# Fitting a minibinder to release factor glutamine methyltransferase

How can a small protein hold on to a surface that mixes greasy and charged groups? This site on release factor glutamine methyltransferase from Francisellaceae sets aromatic and aliphatic side chains among carboxylates, amides and lysines. A binder must cover nonpolar surface while finding partners for the polar groups it takes away from water.

Target sequence: MSNITISQLLALSLAKFNQCDISTKHDLQMIICDVLGVDKTYLYINLDKQLDKNTLKKIDEKILRLLAGEPLAYILGYKYFWNQKLYVTKDTLIPRADTETVVATVLDDIQNKDAQLKILDLGTGTGAIALALAAELANSQVVAVDLYQQSLDVAKKNAQANNITNVKFIQSSWYTNLDTDKFDIIVSNPPYIDLADTNIDQSVKDYEPARALFAADNGLADIRIIISQAKDFLNLGGFIYIEHGFTQADAITALFSQCNFTDIKIVKDLNNNDRCTKAQLGYL

Starting binder: MKIKKLLSKFPFKRFRKLLLEANKRYESGMSLEEVFDFVVDAKSRSGPGISNERLKETLKEFE

Co-folded model of the target and the binder:
Amino acid sequence: MSNITISQLLALSLAKFNQCDISTKHDLQMIICDVLGVDKTYLYINLDKQLDKNTLKKIDEKILRLLAGEPLAYILGYKYFWNQKLYVTKDTLIPRADTETVVATVLDDIQNKDAQLKILDLGTGTGAIALALAAELANSQVVAVDLYQQSLDVAKKNAQANNITNVKFIQSSWYTNLDTDKFDIIVSNPPYIDLADTNIDQSVKDYEPARALFAADNGLADIRIIISQAKDFLNLGGFIYIEHGFTQADAITALFSQCNFTDIKIVKDLNNNDRCTKAQLGYL
Amino acid sequence: MKIKKLLSKFPFKRFRKLLLEANKRYESGMSLEEVFDFVVDAKSRSGPGISNERLKETLKEFE
């Protein structure tokens, strides 16, 4: 197969998928751009350019991974999140677009972006939330923790690659290795999927780390730890923000209430699903 | 078209900014399909977490 154009490659590759939709076309374009080292503008301008056999072979190998159900982010080795390009590995959850709801909610509550806040990100993974907040709040300090050093290594690389310096990484099981310092904001996207959940996408189940997805106790085990210990690590009047599944908001509201948090609010994502619950540690 | 009314349905600044850019392209003559493709591309790079189905419904409000 010699002298095939970019246009012909796109058409032939799309034909291999049972459901050709705009998301599939986008994924194929991203793979082609990645192998060629170009942006999508280049593709649109050069649709008639012919590709050599070695380039076609590299592209086809990645398309075969996509056909097998491997997430695009693992094929590319990165995912965009907020304003950052984040490296990802098999050891990390791929940052979810819905998680931007958490970042936006935190930032909307902060009137002065020049404030000197102390922020804690629990279960930081690739650093997605921590790095987005650190970049937007340049005078604040973010502490990002994860149980797994493999995740923290990825998050540190992401901080360096995005020129973010107001972040510190600590290996910790939630709060266990933190000093007595208190924070103004605690944020977390913890594992919250029920171990018995049968509706999880096969690609996520097959390729992403189970430890980043599932929690015991109907998905609430980790969230319970985070909420029940949070008062020892929050300044008075401080806020905590928890990402969760769309069916979990009532249970989480009850946990916050049982732990004497006030101003408990459920925040919906852009698909109108409950996604984030926030609460305040009272001044009294 | 009442872009201000549509924007009031979405509290997040990032998505509102993207909708404004999309509306400008629609008003300049792009089809809804072309505007949808633009938004999908933009959200895949640094975009907000909206489903393609909800996005299609949202963009129909430009008409």

The structures and binding effects here are computed predictions, presumably reasonable guesses, and none has been measured. Each design modifies the running best, initially the starting binder, and is compared with it.

## 1. D41N/P48L

Binder Asp41, in helix 3, forms a salt bridge with target Lys40, while Pro48, in the following loop, rests on target Leu270. The modelled interaction gets weaker, and the binder has no reliable placement. Losing either the negative charge or proline's backbone restraint could be responsible.

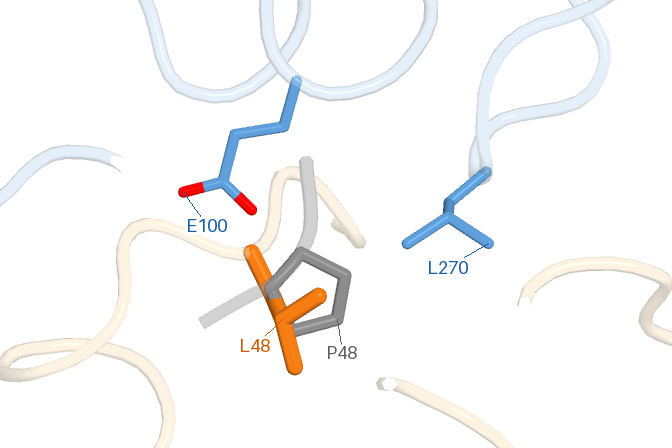
P48L near target Glu100 and Leu270, with the old side chain gray, the new one orange and target residues blue. Throughout, dashed lines are the polar contacts of just the one model drawn; the text follows the consensus of the predictions, so the two can differ.

## 2. R14Y/I50L

In binder helix 2, Arg14 lies against target Trp82, hydrogen bonds to its backbone and to Asn83, and pairs with Glu100. The binder's loop residue Ile50 contacts target Leu270. These replacements weaken the modelled interaction and leave the pose uncertain. Tyrosine cannot reproduce arginine's charged, many-pronged hydrogen bonding, though leucine's different branching may also matter.

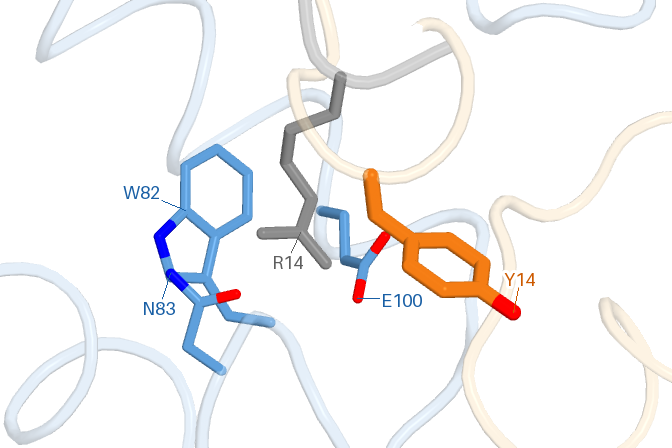
R14Y beside target Trp82, Asn83 and Glu100.

## 3. F36M/R45S/I50V

Binder Phe36, in helix 3, meets target Ile22; the loop residues Arg45 and Ile50 lie on target Tyr80 and Leu270, respectively. The modelled interaction is weaker, with no dependable pose. All three side chains shrink, so lost packing is plausible, but no single replacement can be blamed.

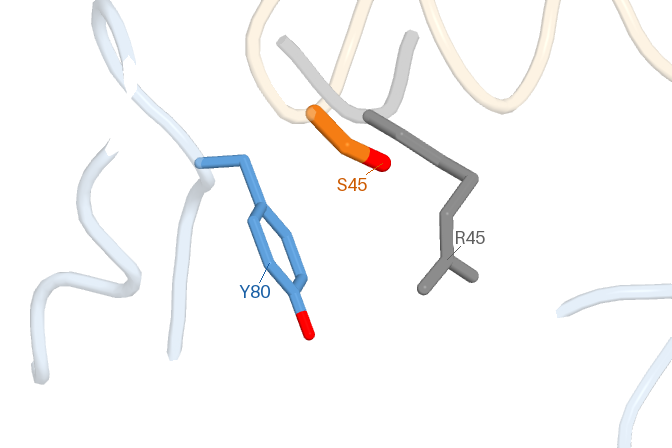
R45S next to target Tyr80.

## 4. R14H/F15Y

Binder Arg14 bonds to target Trp82, Asn83 and Glu100, and its neighbor Phe15 sits against target Leu270. Again the modelled interaction weakens and the placement is unresolved. Histidine is shorter than arginine and mostly neutral, while tyrosine may bring an unpartnered hydroxyl into a greasy contact.

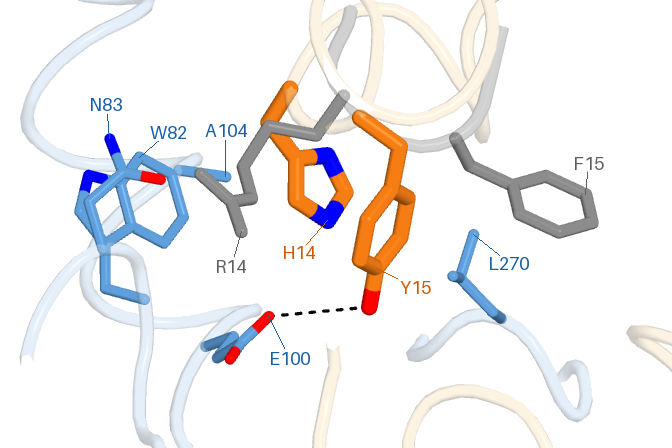
R14H/F15Y with target Trp82, Asn83, Glu100, Ala104 and Leu270.

## 5. F36V/D37V/D41Q

All three positions lie in binder helix 3, where Phe36 and Asp37 touch target Ile22 and Asp41 pairs with target Lys40. The result is a weaker modelled interaction without a trustworthy pose. Glutamine cannot form the salt bridge, and adjacent valines, being poor helix formers, might unsettle the fold.

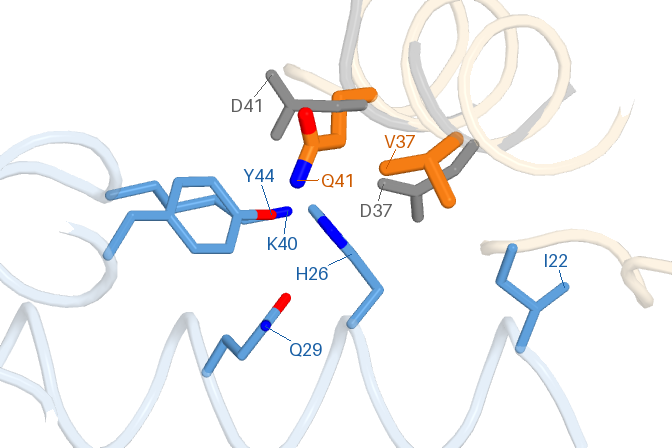
D41Q and D37V, overlaid on the earlier pose, near target Ile22, His26 and Lys40.

## 6. D41E/G49P/R54M

Binder Asp41 pairs with target Lys40, and the loop's Gly49 brushes target Ala97, Asp98, Leu270 and Asn271. Arg54, in binder helix 4, hydrogen bonds to target Leu270's backbone and leans on Asn271. The modelled interaction loses strength, and no clear pose emerges. Glutamate preserves the charge, so suspicion falls on its extra length, proline's rigidity or methionine's lack of a side-chain hydrogen bond donor.

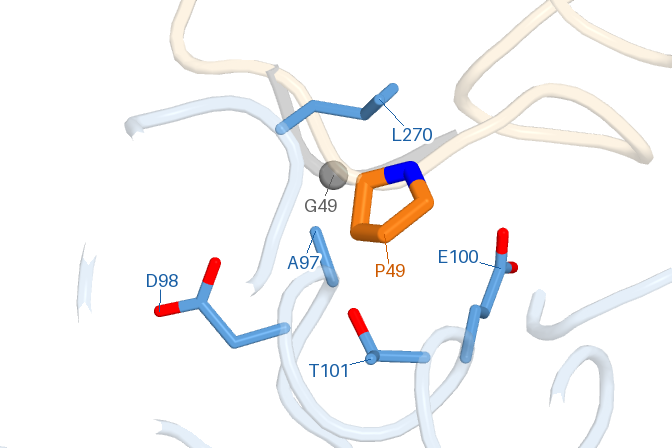
G49P among target Ala97, Asp98, Glu100, Thr101 and Leu270.

## 7. R25K/R45S/E53K

Binder Arg25 (helix 2) and Glu53 (helix 4) have no persistent target contacts, while Arg45 lies on target Tyr80. The modelled interaction gets stronger, making this the running best.

Neither lysine engages the target, and Ser45 only grazes Tyr80. Elsewhere, binder Phe12 gains contact with target Thr105, and binder Lys13 with target Asp108. The effect may be indirect, through loop shape or added positive charge near an acidic surface. R45S also appeared in design 3, so its effect evidently cannot be read apart from its companions.

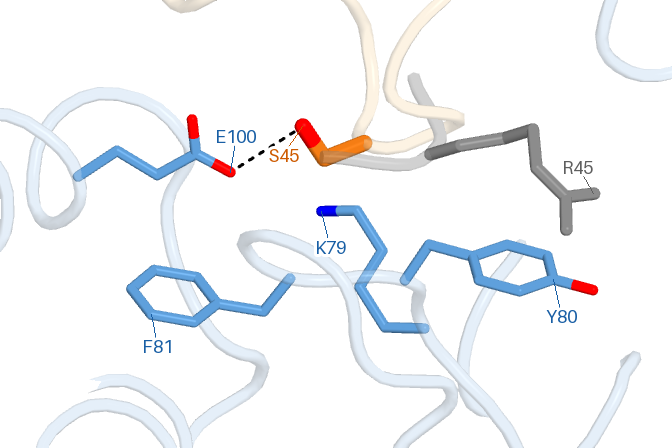
R45S near target Tyr80 and Phe81, with the old binder overlaid on the new pose.

## 8. P48V/I50R

In the binder loop, Pro48 now only skims target Leu270, while Ile50 packs against it. The modelled interaction becomes much weaker, and the pose is unreliable. As in designs 2 and 3, isoleucine's particular fit may be lost; releasing proline's restraint could also contribute.

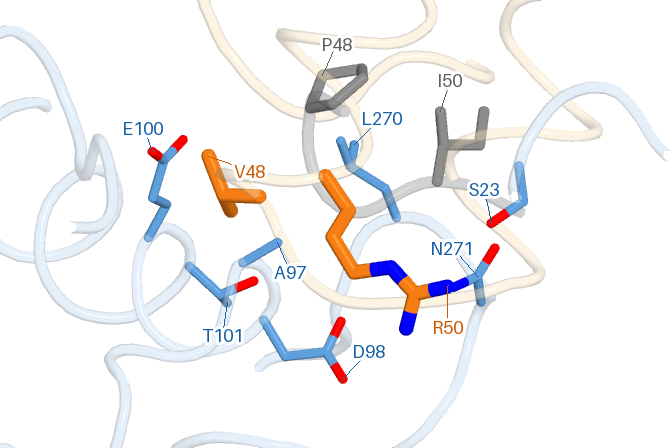
I50R/P48V, overlaid on the earlier pose, near target Asp98, Glu100, Leu270 and Asn271.

## 9. F10M/F12A/F36L

Before helix 2, binder Phe10 grazes target Leu270, and Phe12 covers target Thr101, Ala104, Thr105 and Val267. Binder Phe36 contacts target Ile22. A much weaker modelled interaction follows, with no settled placement. Alanine probably leaves Phe12's broad patch uncovered, although removing three rings could also disturb the binder's core.

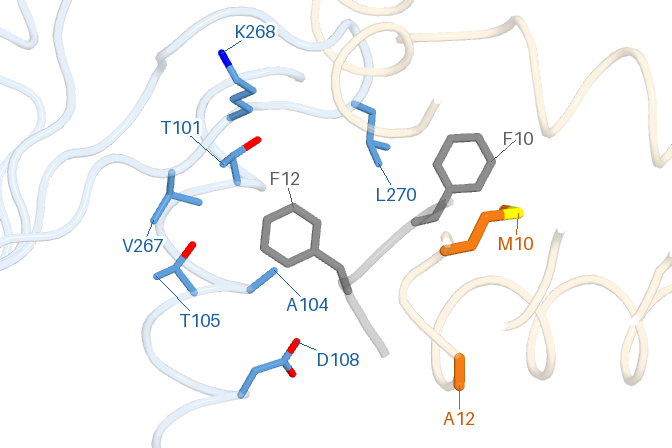
F12A/F10M, overlaid on the earlier pose, near target Thr101, Ala104, Val267 and Leu270.

## 10. D41S/G49W

Binder Asp41 pairs with target Lys40, and Gly49's backbone hydrogen bonds to target Asn271. The modelled interaction gets weaker.

Trp49 packs against target Ala97, Glu100, Ala104 and Leu270, but the bond to Asn271 disappears. Ser41 makes no lasting contact, and binder Phe12 leaves target Thr105. The added packing apparently fails to repay these losses.

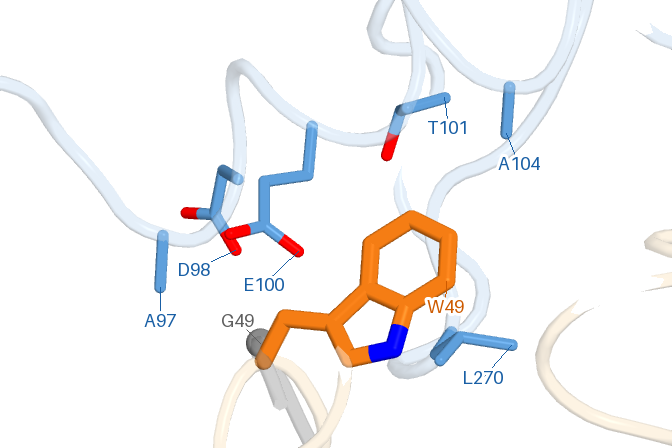
G49W against target Ala97, Glu100, Ala104 and Leu270.

## 11. F15T/K43L

Binder Phe15 rests on target Leu270, and the loop's Lys43 lightly touches target Tyr80, Trp82 and Asn83. The modelled interaction weakens sharply, leaving the pose in doubt. Threonine, like tyrosine earlier, may spoil a nonpolar contact, while leucine removes a positive charge.

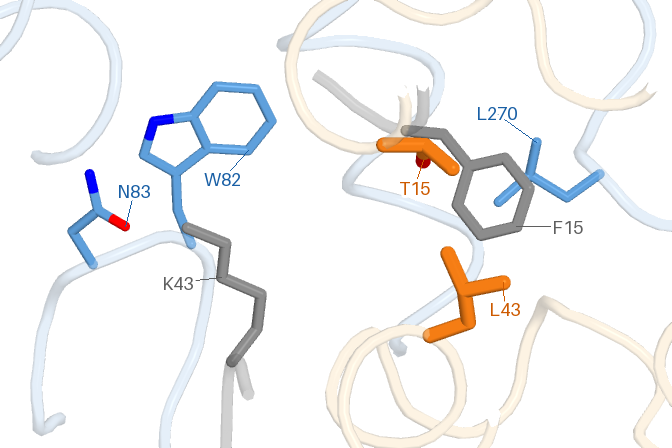
K43L/F15T, overlaid on the earlier pose, near target Trp82, Asn83 and Leu270.

## 12. K43L/R54L

Binder Lys43 skims target Tyr80, Trp82 and Asn83; Arg54 lies against target Leu270 and bonds to its backbone. The modelled interaction is far weaker, with no credible placement. Like methionine, leucine cannot donate Arg54's hydrogen bond, but K43L, shared with design 11, is also a suspect.

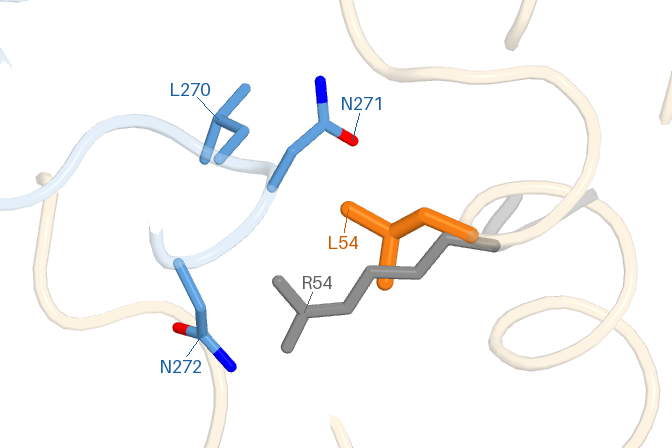
R54L, overlaid on the earlier pose, beside target Leu270, Asn271 and Asn272.

## 13. L6I/G47R

Binder Leu6, in helix 1, makes no steady target contact, and the loop's Gly47 just reaches target Ala97. The modelled interaction becomes much stronger, and both replacements enter the running best.

Ile6 remains uninvolved, and Arg47 only brushes target His26 and Ala97. However, binder Ser46 now packs against target Tyr80 and Phe81 and hydrogen bonds to Trp82's backbone, while binder Phe12 loses target Thr105. Replacing a flexible glycine may settle the loop so that its neighbor can dock, though L6I could contribute.

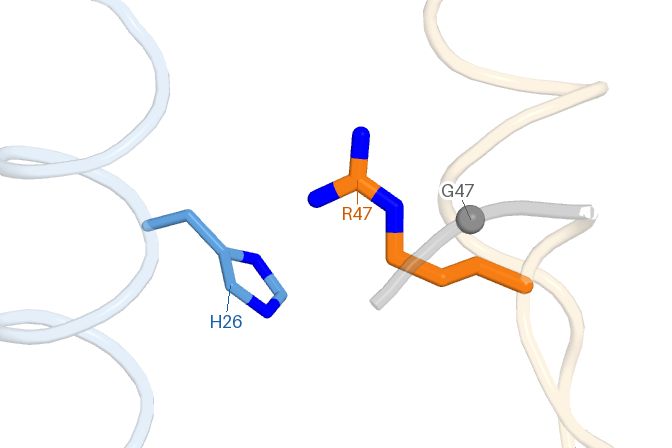
G47R near target His26.

## 14. R14K/F36L/G49A

Binder Arg14 lies on target Trp82 and bonds to its backbone and Asn83. Binder Phe36 contacts target Ile22, and Gly49's backbone bonds to target Asn271. The modelled interaction weakens greatly, and the pose is uncertain. Lysine keeps the charge but, like tyrosine and histidine, lacks arginine's guanidinium group. Alanine may also restrict the loop, and leucine alters the packing.

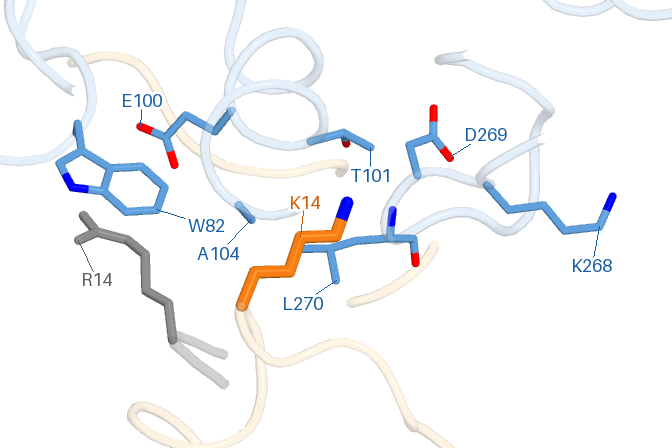
R14K, overlaid on the earlier pose, near target Trp82 and Glu100.

## 15. A42K/S44G

Just after binder helix 3, Ala42 has no steady target contact, and Ser44 grazes target Tyr80 and Asn83. The modelled interaction strengthens, so the running best takes both replacements.

Lys42 finds no lasting partner, and Gly44 only brushes target Tyr80, Trp82 and Asn83. These contacts do not explain the gain; glycine might ease the turn leading to binder Ser46.

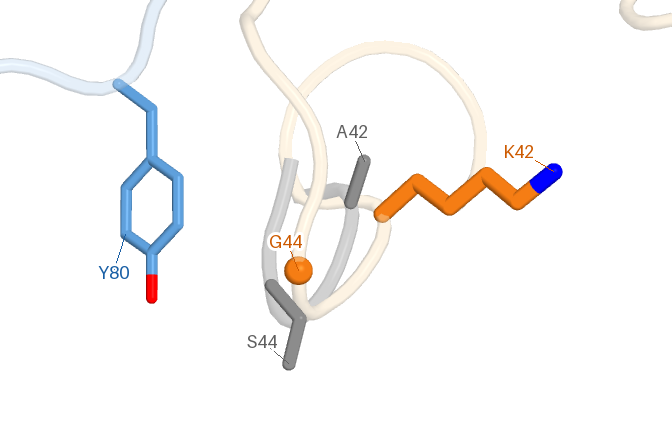
S44G/A42K near target Tyr80.

## 16. F36I/S46T

Binder Phe36 now scarcely reaches target Ile22. Binder Ser46 nestles against target Tyr80, Phe81 and Trp82, hydrogen bonding to Trp82's backbone and to Glu100. The modelled interaction gets much weaker and lacks a dependable pose. Threonine's extra methyl may crowd this snug site, or the binder's fold may need Phe36.

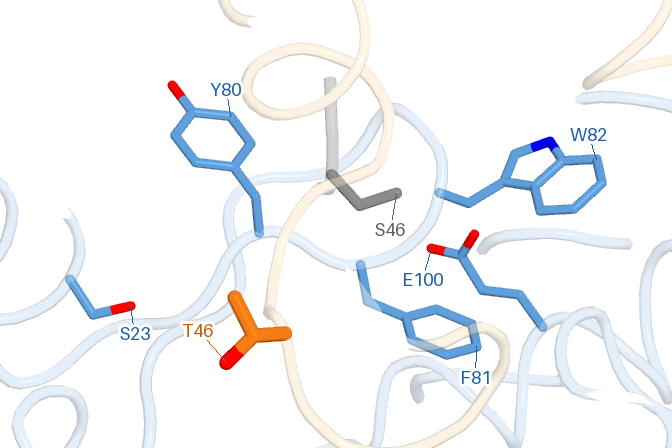
S46T, overlaid on the earlier pose, beside target Tyr80, Phe81, Trp82 and Glu100.

## 17. F36L/R54Y

Binder Phe36 grazes target Ile22, while Arg54 bonds to target Leu270's backbone. A large weakening of the modelled interaction results, again without a clear placement. Tyrosine may lack arginine's flexible reach. Every design replacing Phe36 also fares worse, hinting at a structural role, although it never changes alone.

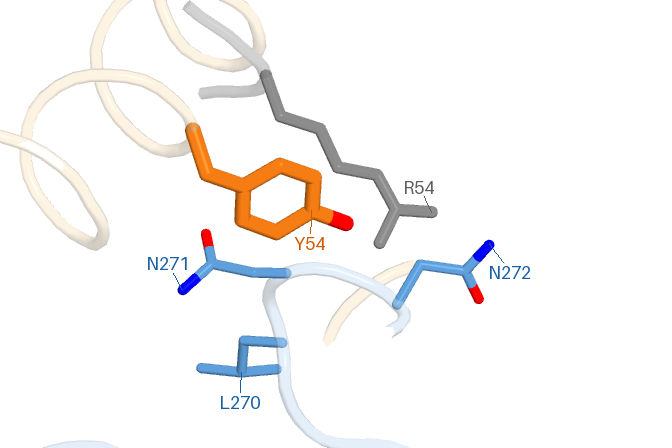
R54Y near target Leu270, Asn271 and Asn272.

## What this target wants from a binder

The best design overall is design 15, with a confidently modelled interface and much stronger predicted binding than the start. It carries L6I/R25K/A42K/S44G/R45S/G47R/E53K.

Final binder: MKIKKILSKFPFKRFRKLLLEANKKYESGMSLEEVFDFVVDKKGSSRPGISNKRLKETLKEFE

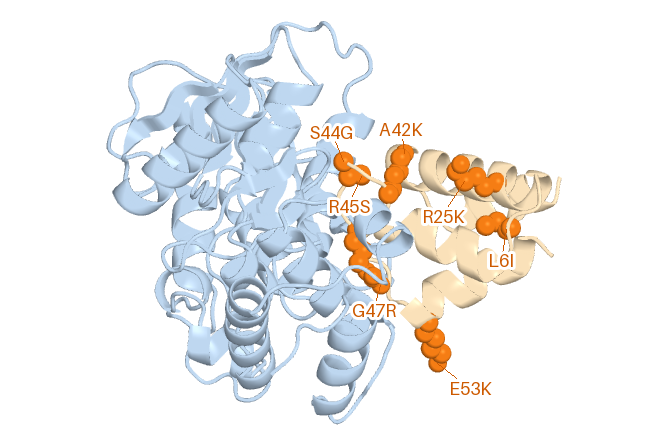
The final complex, with the target pale blue, the binder pale orange and side chains that differ from the start as orange spheres.

The predictions favor nonpolar cover around target Leu270, supplied by binder Phe12, Phe15 and Ile50, with Phe12 extending over target Thr101, Ala104 and Val267. They also favor well-placed hydrogen bonding groups: binder Arg14 at target Trp82 and Asn83, a small Ser46 at target Trp82 and Glu100, and Arg54 at target Leu270's backbone. The backbones of binder Gly49 and Ser51 bond to target Asn271.

Charged residues complete the modelled interface. Binder Asp41 meets target Lys40 and His26, binder Lys43 pairs with target Asp39, and binder Lys13 contacts target Asp108.

Because replacements always come in groups, individual preferences remain inferences. The predictions argue against shrinking Phe12, enlarging Ser46 or Gly49, making Phe15 or Ile50 polar, and exchanging Arg14, Phe36, Asp41 or Arg54, even for similar residues. They favor keeping these positions while adjusting lightly engaged loop residues nearby, which may help the main contacts fit.